The target is a bacterial protein, colicin: MKSIPHWLRIWIQSALIGEIYPSIRAIAVKFTDSKEFTLRYYLEKEPTDFDRESCSMVMTEILANTSSKEEIKKVKEECFFSDKLLRDIDVLDGLVFARREYEIEK

The starting design is a 73-residue minibinder: MSPRGWWARKSANARVLYIFVRIVAAKLSAGDFDIDVDALLREVMRRQGVPESDFGELLKRAKNVDRLLREQQ

In silico complex, binder last:
Amino acid sequence: MKSIPHWLRIWIQSALIGEIYPSIRAIAVKFTDSKEFTLRYYLEKEPTDFDRESCSMVMTEILANTSSKEEIKKVKEECFFSDKLLRDIDVLDGLVFARREYEIEK
Amino acid sequence: MSPRGWWARKSANARVLYIFVRIVAAKLSAGDFDIDVDALLREVMRRQGVPESDFGELLKRAKNVDRLLREQQ
Repeated sequence: MKSIPHWLRIWIQSALIGEIYPSIRAIAVKFTDSKEFTLRYYLEKEPTDFDRESCSMVMTEILANTSSKEEIKKVKEECFFSDKLLRDIDVLDGLVFARREYEIEK
Repeated sequence: MSPRGWWARKSANARVLYIFVRIVAAKLSAGDFDIDVDALLREVMRRQGVPESDFGELLKRAKNVDRLLREQQ
């Protein structure tokens, strides 16, 4: 979470309470110097409208909690299917959620 | 307030804000910029069964998102 300010980390975690569901493998975030915030879902199956709406609802909760001193100028919502090992995904500026996944043979 | 009551209230408030955002975004896309935020938020709250006592808190949050939506076009 190197570039994610503490105030944004708080709002991300607050927004995610009660919003995680089983097909979410990981959630990555990015926050740029130009105040662009990206919320990325890595899903175990091809994203549906439900997944895109869930991501948008979390983004809405994050934005709704900000103050005038906590500036976000632009947002991006991304929902991707991924079958990569979690160690191999692009974590952006860091993960805010990672599903526990076992590498179990047979 | 009971722990179960807190969860129900959080979920309902989040749903109100999401519905509010969807309506504002659709209006802005259609070129309707004259949006009465107070009235719209109250109407969404009423439809979702969220008590009027939550209006002040939700209005602050709704205004934050309205500003951001307008800044993104």

All structures and binding effects here are computed predictions, not measurements.

## Tyrosine at 61

True or false: changing the binder's arginine 61 to tyrosine strengthens binding? False; predicted binding gets weaker. Arg61, on helix 3, rests against the target's Ala64, whereas the tyrosine design has no reliable bound arrangement. The starting design remains the current lead.

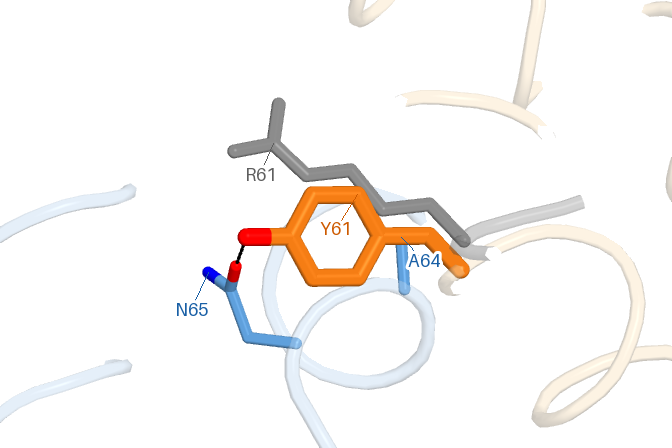
Arginine 61 to tyrosine, with the old side chain in gray, the new one in orange and target Ala64 and Asn65 in blue. Each close-up shows one of several predicted models, with close polar atoms joined by dashes; the text goes by what most predictions agree on, which may be fewer bonds.

## A leucine and two lysines

Do tryptophan 7 to leucine, alanine 14 to lysine and arginine 61 to lysine leave affinity unchanged? No, predicted affinity rises sharply, and this design becomes the current lead.

On helix 1, Leu7 only grazes target Ile17, where tryptophan sat snugly. Lys14 keeps alanine's contact with target Glu61, and adds a salt bridge to Glu19 and hydrogen bonds to the backbone of Ala15 and Ile17. The binder's Lys61 stays against target Ala64 and pairs with Glu61, while its Lys10 loses bonds to Ile17 and Glu61. The edits arrive together, so they cannot be credited separately.

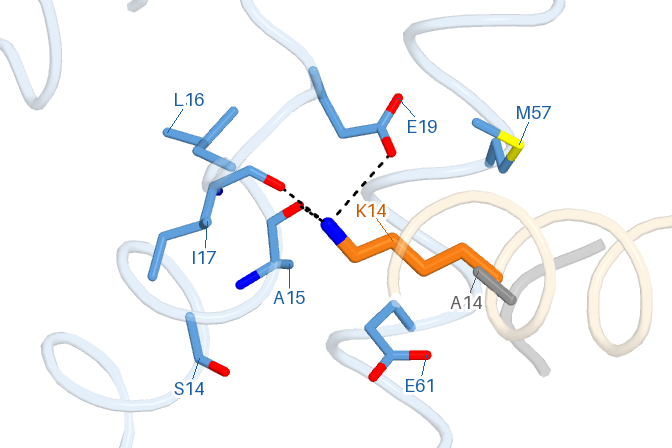
Alanine 14 to lysine, near target Ala15, Ile17, Glu19 and Glu61.

## Positions 21, 22 and 61

Do valine 21 to alanine, arginine 22 to tyrosine and lysine 61 to glutamate weaken or strengthen binding? They are predicted to weaken it greatly. In the current lead, Val21 touches target Thr60, while Arg22 and Lys61 pair with target Glu53 and Glu61. The new design cannot be placed with confidence, plausibly because it removes two positive charges and brings a negative one to an acidic surface.

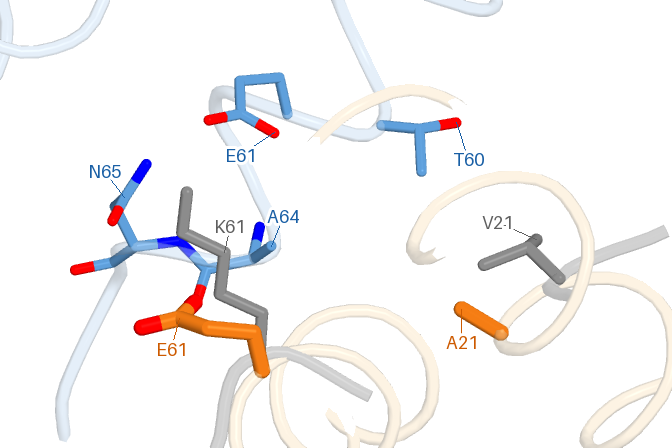
Lysine 61 to glutamate and valine 21 to alanine, overlaid on the earlier pose beside target Thr60, Glu61 and Ala64.

## An aromatic ring at 61

How does the lysine 61 to tyrosine design stack up against the current lead? Far behind it on predicted binding, with no dependable pose. Tyrosine cannot reproduce lysine's salt bridge to target Glu61, and its rigid ring may fit less easily beside Ala64.

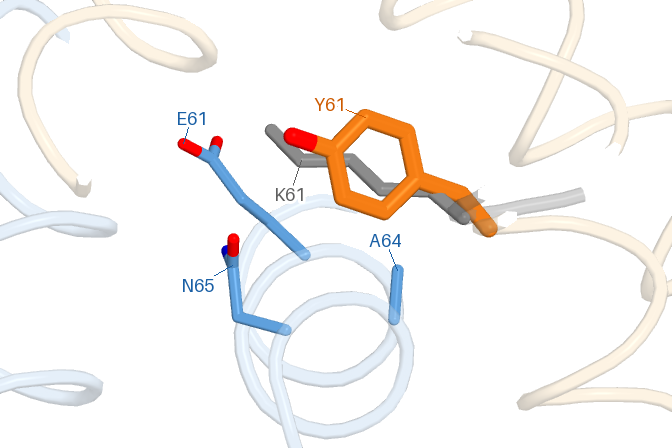
Lysine 61 to tyrosine, beside target Glu61, Ala64 and Asn65.

## Three neutral side chains

Is binding preserved with arginine 22 to methionine, lysine 61 to asparagine and leucine 68 to glutamine? No, modelled binding is much reduced. The edits remove the charges that pair with target Glu53 and Glu61, and put a polar group where the binder's Leu68 meets target Leu63. No trustworthy structure emerges to show which loss matters.

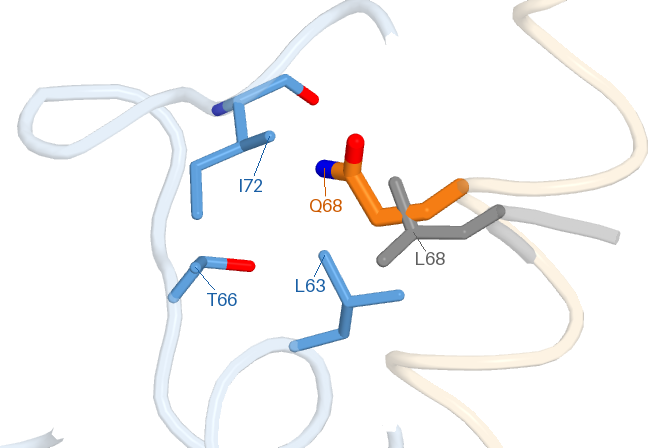
Leucine 68 to glutamine, overlaid on the earlier pose near target Leu63, Thr66 and Ile72.

## The middle of helix 1

True or false: lysine 14 to arginine, leucine 17 to phenylalanine and tyrosine 18 to threonine strengthen binding? False; predicted binding gets far weaker. In the current lead, Lys14 pairs with target Glu19, Leu17 meets target Thr60, and Tyr18 covers target Ser56 and Met57. Threonine may be too small for that patch, or the larger replacements may crowd their neighbors, but the new pose is too uncertain to tell.

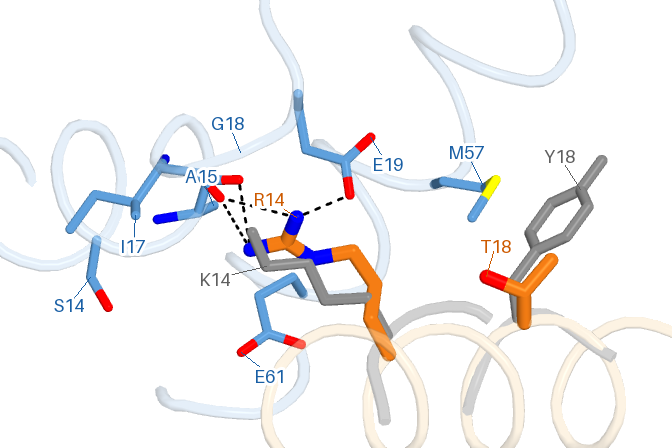
Lysine 14 to arginine and tyrosine 18 to threonine, with target Glu19, Met57 and Glu61.

## Positions 11, 18 and 22

Do serine 11 to arginine, tyrosine 18 to phenylalanine and arginine 22 to lysine leave affinity intact? No, computed affinity drops. Arg11 hydrogen-bonds to the backbone of target Gly18, which serine hardly reaches, and Phe18 still covers target Ser56 and Met57. Lys22, however, fails to keep arginine's salt bridge to target Glu53. That loss, or the missing tyrosine hydroxyl, may outweigh the new bond.

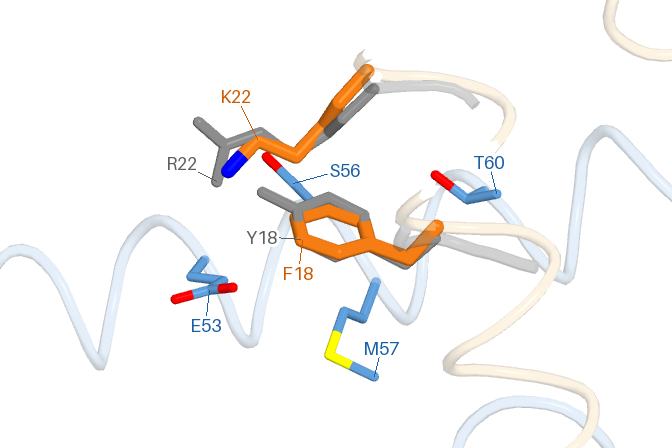
Tyrosine 18 to phenylalanine and arginine 22 to lysine, facing target Glu53, Ser56 and Met57.

## Alanine at 61

Does lysine 61 to alanine weaken or strengthen binding? It weakens predicted binding severely, leaving no convincing pose. A methyl group cannot replace lysine's reach to target Glu61. Since small alanine and large tyrosine both fare badly, the likely preference is for a long, flexible, positive side chain.

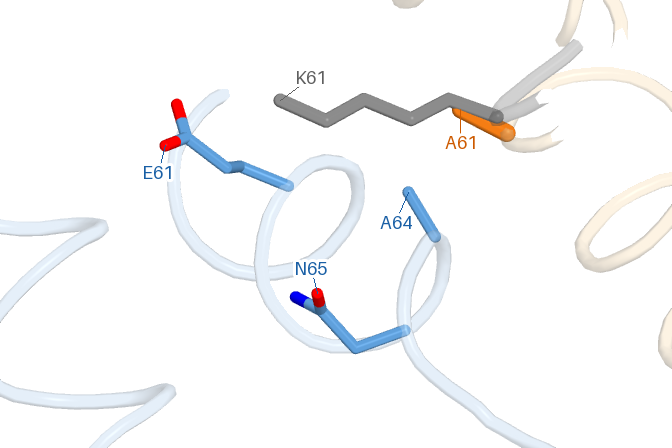
Lysine 61 to alanine, near target Glu61, Ala64 and Asn65.

## Positions 21, 61 and 65

How does a design with valine 21 to tyrosine, lysine 61 to valine and valine 65 to arginine compare with the current lead? Its predicted binding is far behind. The binder's original valines sit against target Thr60 and Ala64, where bulkier residues may not fit. The pose is unresolved, though, and losing Lys61 could explain the drop by itself.

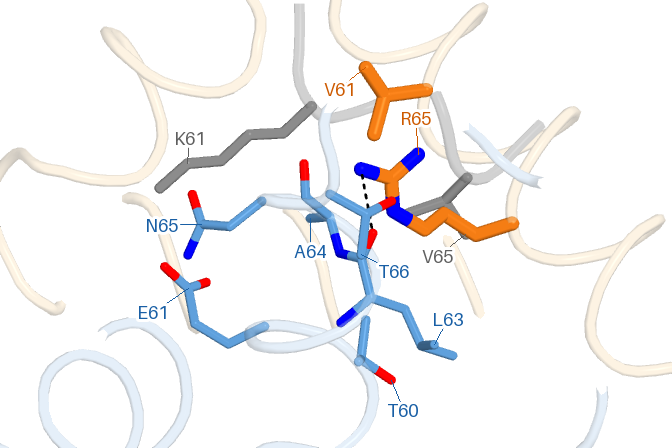
Valine 65 to arginine and lysine 61 to valine, with target Thr60, Glu61, Leu63 and Ala64.

## Positions 18, 61 and 64

Is binding preserved with tyrosine 18 to valine, lysine 61 to tyrosine and asparagine 64 to leucine? No, it is expected to fall steeply, and no clear pose emerges. The binder's Asn64 hydrogen-bonds to the backbone of target Leu63, Ala64 and Thr66, which leucine's side chain cannot do. The design also gives up the ring over target Met57 and repeats an edit at 61 that is costly alone.

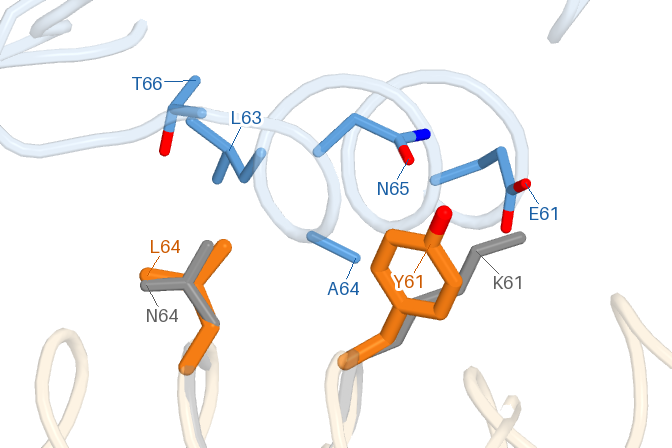
Lysine 61 to tyrosine and asparagine 64 to leucine, overlaid on the earlier pose by target Glu61, Ala64 and Thr66.

## Alanine at 14

True or false: lysine 14 to alanine strengthens binding? True, predicted binding improves greatly. This becomes the current lead, retaining Leu7 and Lys61.

Ala14 gives up lysine's polar bonds and simply rests on target Glu61. The binder's Lys10, one turn away, now hydrogen-bonds to the backbone of target Ser14, Ala15 and Ile17, suggesting that the two lysines compete for one site. The gain comes despite looser contact with target Thr60 and the loss of the binder's Lys61 salt bridge, so that bridge appears dispensable here.

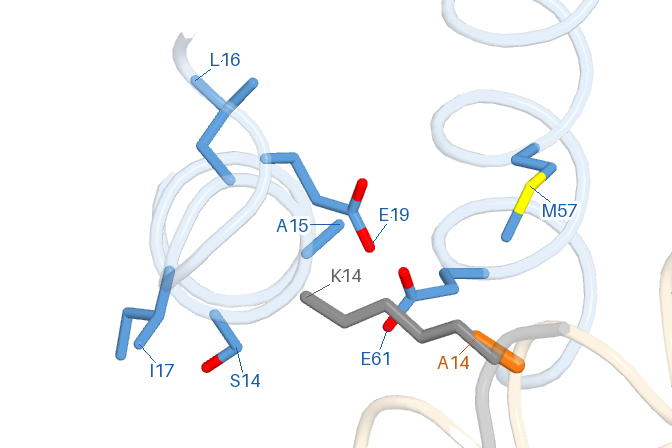
Lysine 14 to alanine, beside target Ser14, Ala15, Ile17, Glu19 and Glu61.

## Positions 6, 10 and 14

Do tryptophan 6 to valine, lysine 10 to tryptophan and alanine 14 to tyrosine leave affinity intact? No, predicted affinity plunges, with no credible pose. In the current lead, Trp6 leans on target Ile17, and Lys10 combines its backbone bonds with a salt bridge to target Glu61. Tryptophan cannot supply that network, and tyrosine at 14 may crowd the same site.

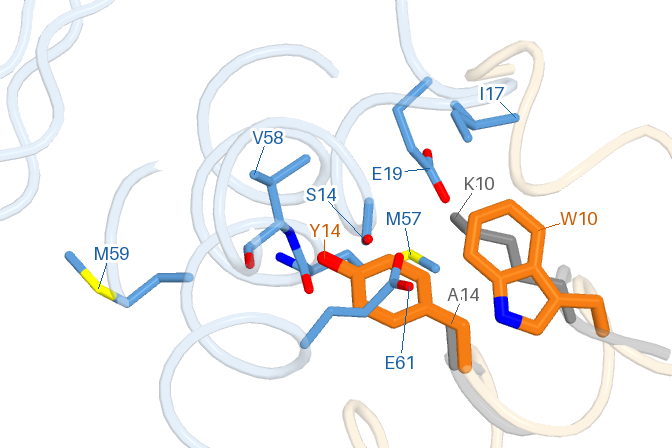
Lysine 10 to tryptophan and alanine 14 to tyrosine, overlaid on the earlier pose near target Ser14, Ile17 and Glu61.

## Two glutamates and a leucine

Do arginine 15 to glutamate, valine 21 to leucine and lysine 61 to glutamate weaken or strengthen binding? They weaken modelled binding sharply. The binder's Arg15 and Val21 only brush target Met57 and Thr60, while its Lys61 lies against Ala64. The new contacts are uncertain, but two charge reversals could well repel the target's glutamates.

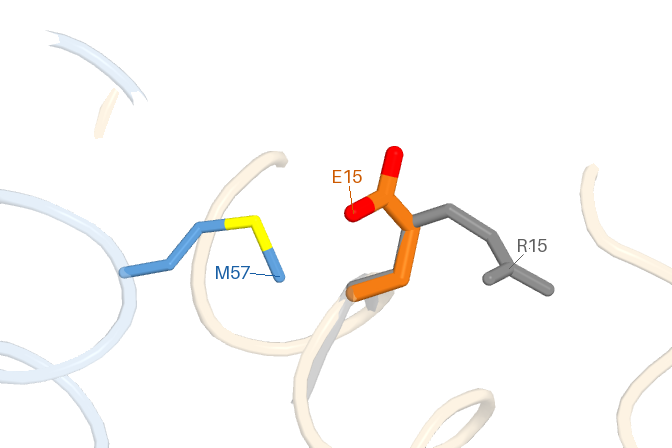
Arginine 15 to glutamate, overlaid on the earlier pose beside target Met57.

## Positions 11, 21 and 68

How does a design with serine 11 to arginine, valine 21 to alanine and leucine 68 to lysine stack up? Ahead on predicted binding, so all three edits join the current lead.

Where serine has no steady partner, Arg11 bonds to the target's Gly18 backbone and pairs with Glu19. Ala21, like valine, skims target Thr60. Lys68 keeps leucine's contact with target Leu63 and adds hydrogen bonds to Thr66 and the backbone of Ser67 and Glu70. The binder's Arg67 and Gln72 also settle against the target. Either new positive residue, or both, could drive the gain.

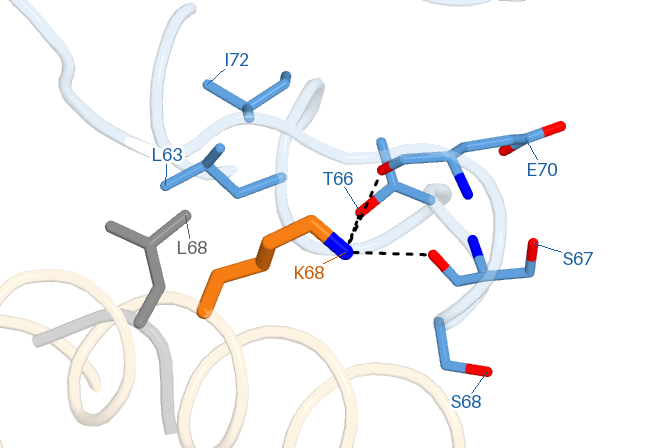
Leucine 68 to lysine, among target Leu63, Thr66, Ser67 and Glu70.

## Positions 7, 67 and 72

Is binding preserved with leucine 7 to tryptophan, arginine 67 to serine and glutamine 72 to aspartate? No, predicted binding is reduced. Trp7 touches target Gly18 as well as Ile17, but Ser67 loses arginine's contact with target Ser68. Asp72 gains a backbone bond to target Val75, yet covers less of the Lys73 to Val75 stretch than glutamine. The binder's Lys10 also releases target Ser14 and Ala15, which may contribute.

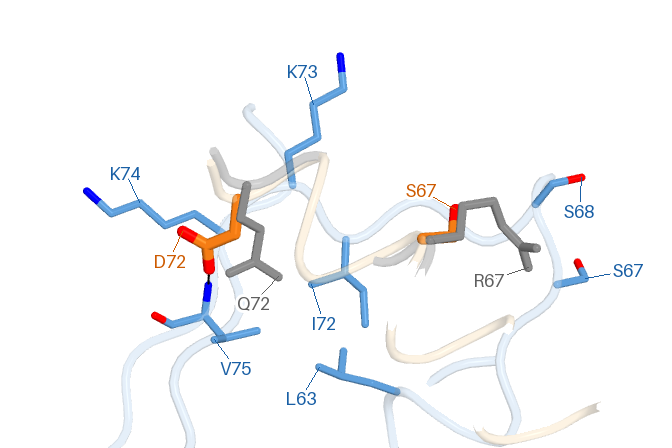
Glutamine 72 to aspartate and arginine 67 to serine, with target Ser68, Lys73, Lys74 and Val75.

## Positions 1, 66 and 68

True or false: methionine 1 to glutamine, aspartate 66 to serine and lysine 68 to tryptophan strengthen binding? False; predicted binding is essentially unchanged, and the current lead stays. Binder positions 1 and 66 make no lasting contact before or after. Trp68 remains against target Leu63 and Thr66, trading lysine's hydrogen bonds for contact with Val75 and a bond to the Ile72 backbone. Gains and losses seem to cancel.

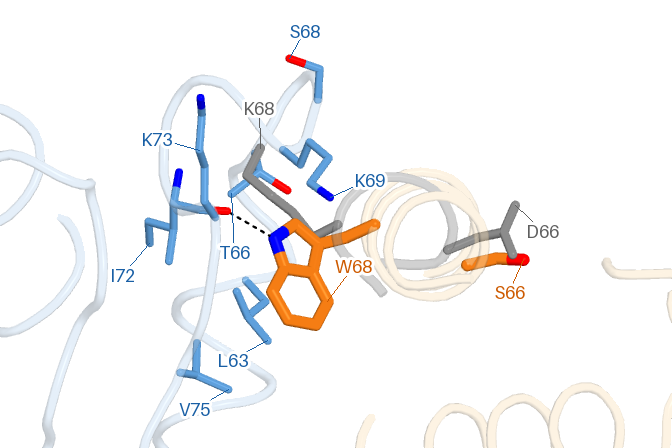
Lysine 68 to tryptophan and aspartate 66 to serine, with target Leu63, Thr66, Ile72 and Val75.

## What the target wants

The best design, far ahead of the start in predicted binding, carries tryptophan 7 to leucine, serine 11 to arginine, valine 21 to alanine, arginine 61 to lysine and leucine 68 to lysine.

Its sequence is: MSPRGWLARKRANARVLYIFARIVAAKLSAGDFDIDVDALLREVMRRQGVPESDFGELLKKAKNVDRKLREQQ

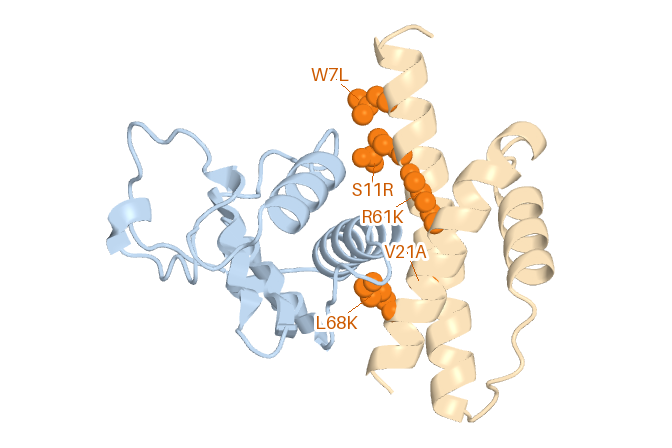
The final complex, with the target in pale blue, the binder in pale orange and side chains that differ from the start as orange spheres.

On the binder's helix 1, the predictions favor Lys10 bonding to the target's backbone and Glu61, with a small alanine at 14 apparently leaving it room. Around them, hydrophobic Trp6 and Leu7 meet target Ile17, positive Arg11 pairs with target Glu19, and aromatic Tyr18 covers target Glu53, Ser56 and Met57.

On helix 3, they favor Lys61 and compact Val65 against target Ala64, with Asn64 donating hydrogen bonds to the target's backbone. The long Arg67 and Gln72 side chains extend the interface. Position 68 seems to accept lysine or tryptophan, both of which combine contact with target Leu63 and hydrogen bonding.

The clearest things to avoid, each isolated by a single edit, are lysine at binder position 14 and tyrosine or alanine at 61. Combined edits more tentatively argue against adding negative charge near the target's glutamates, or giving up Lys10, the ring at 18, Arg22 or Asn64.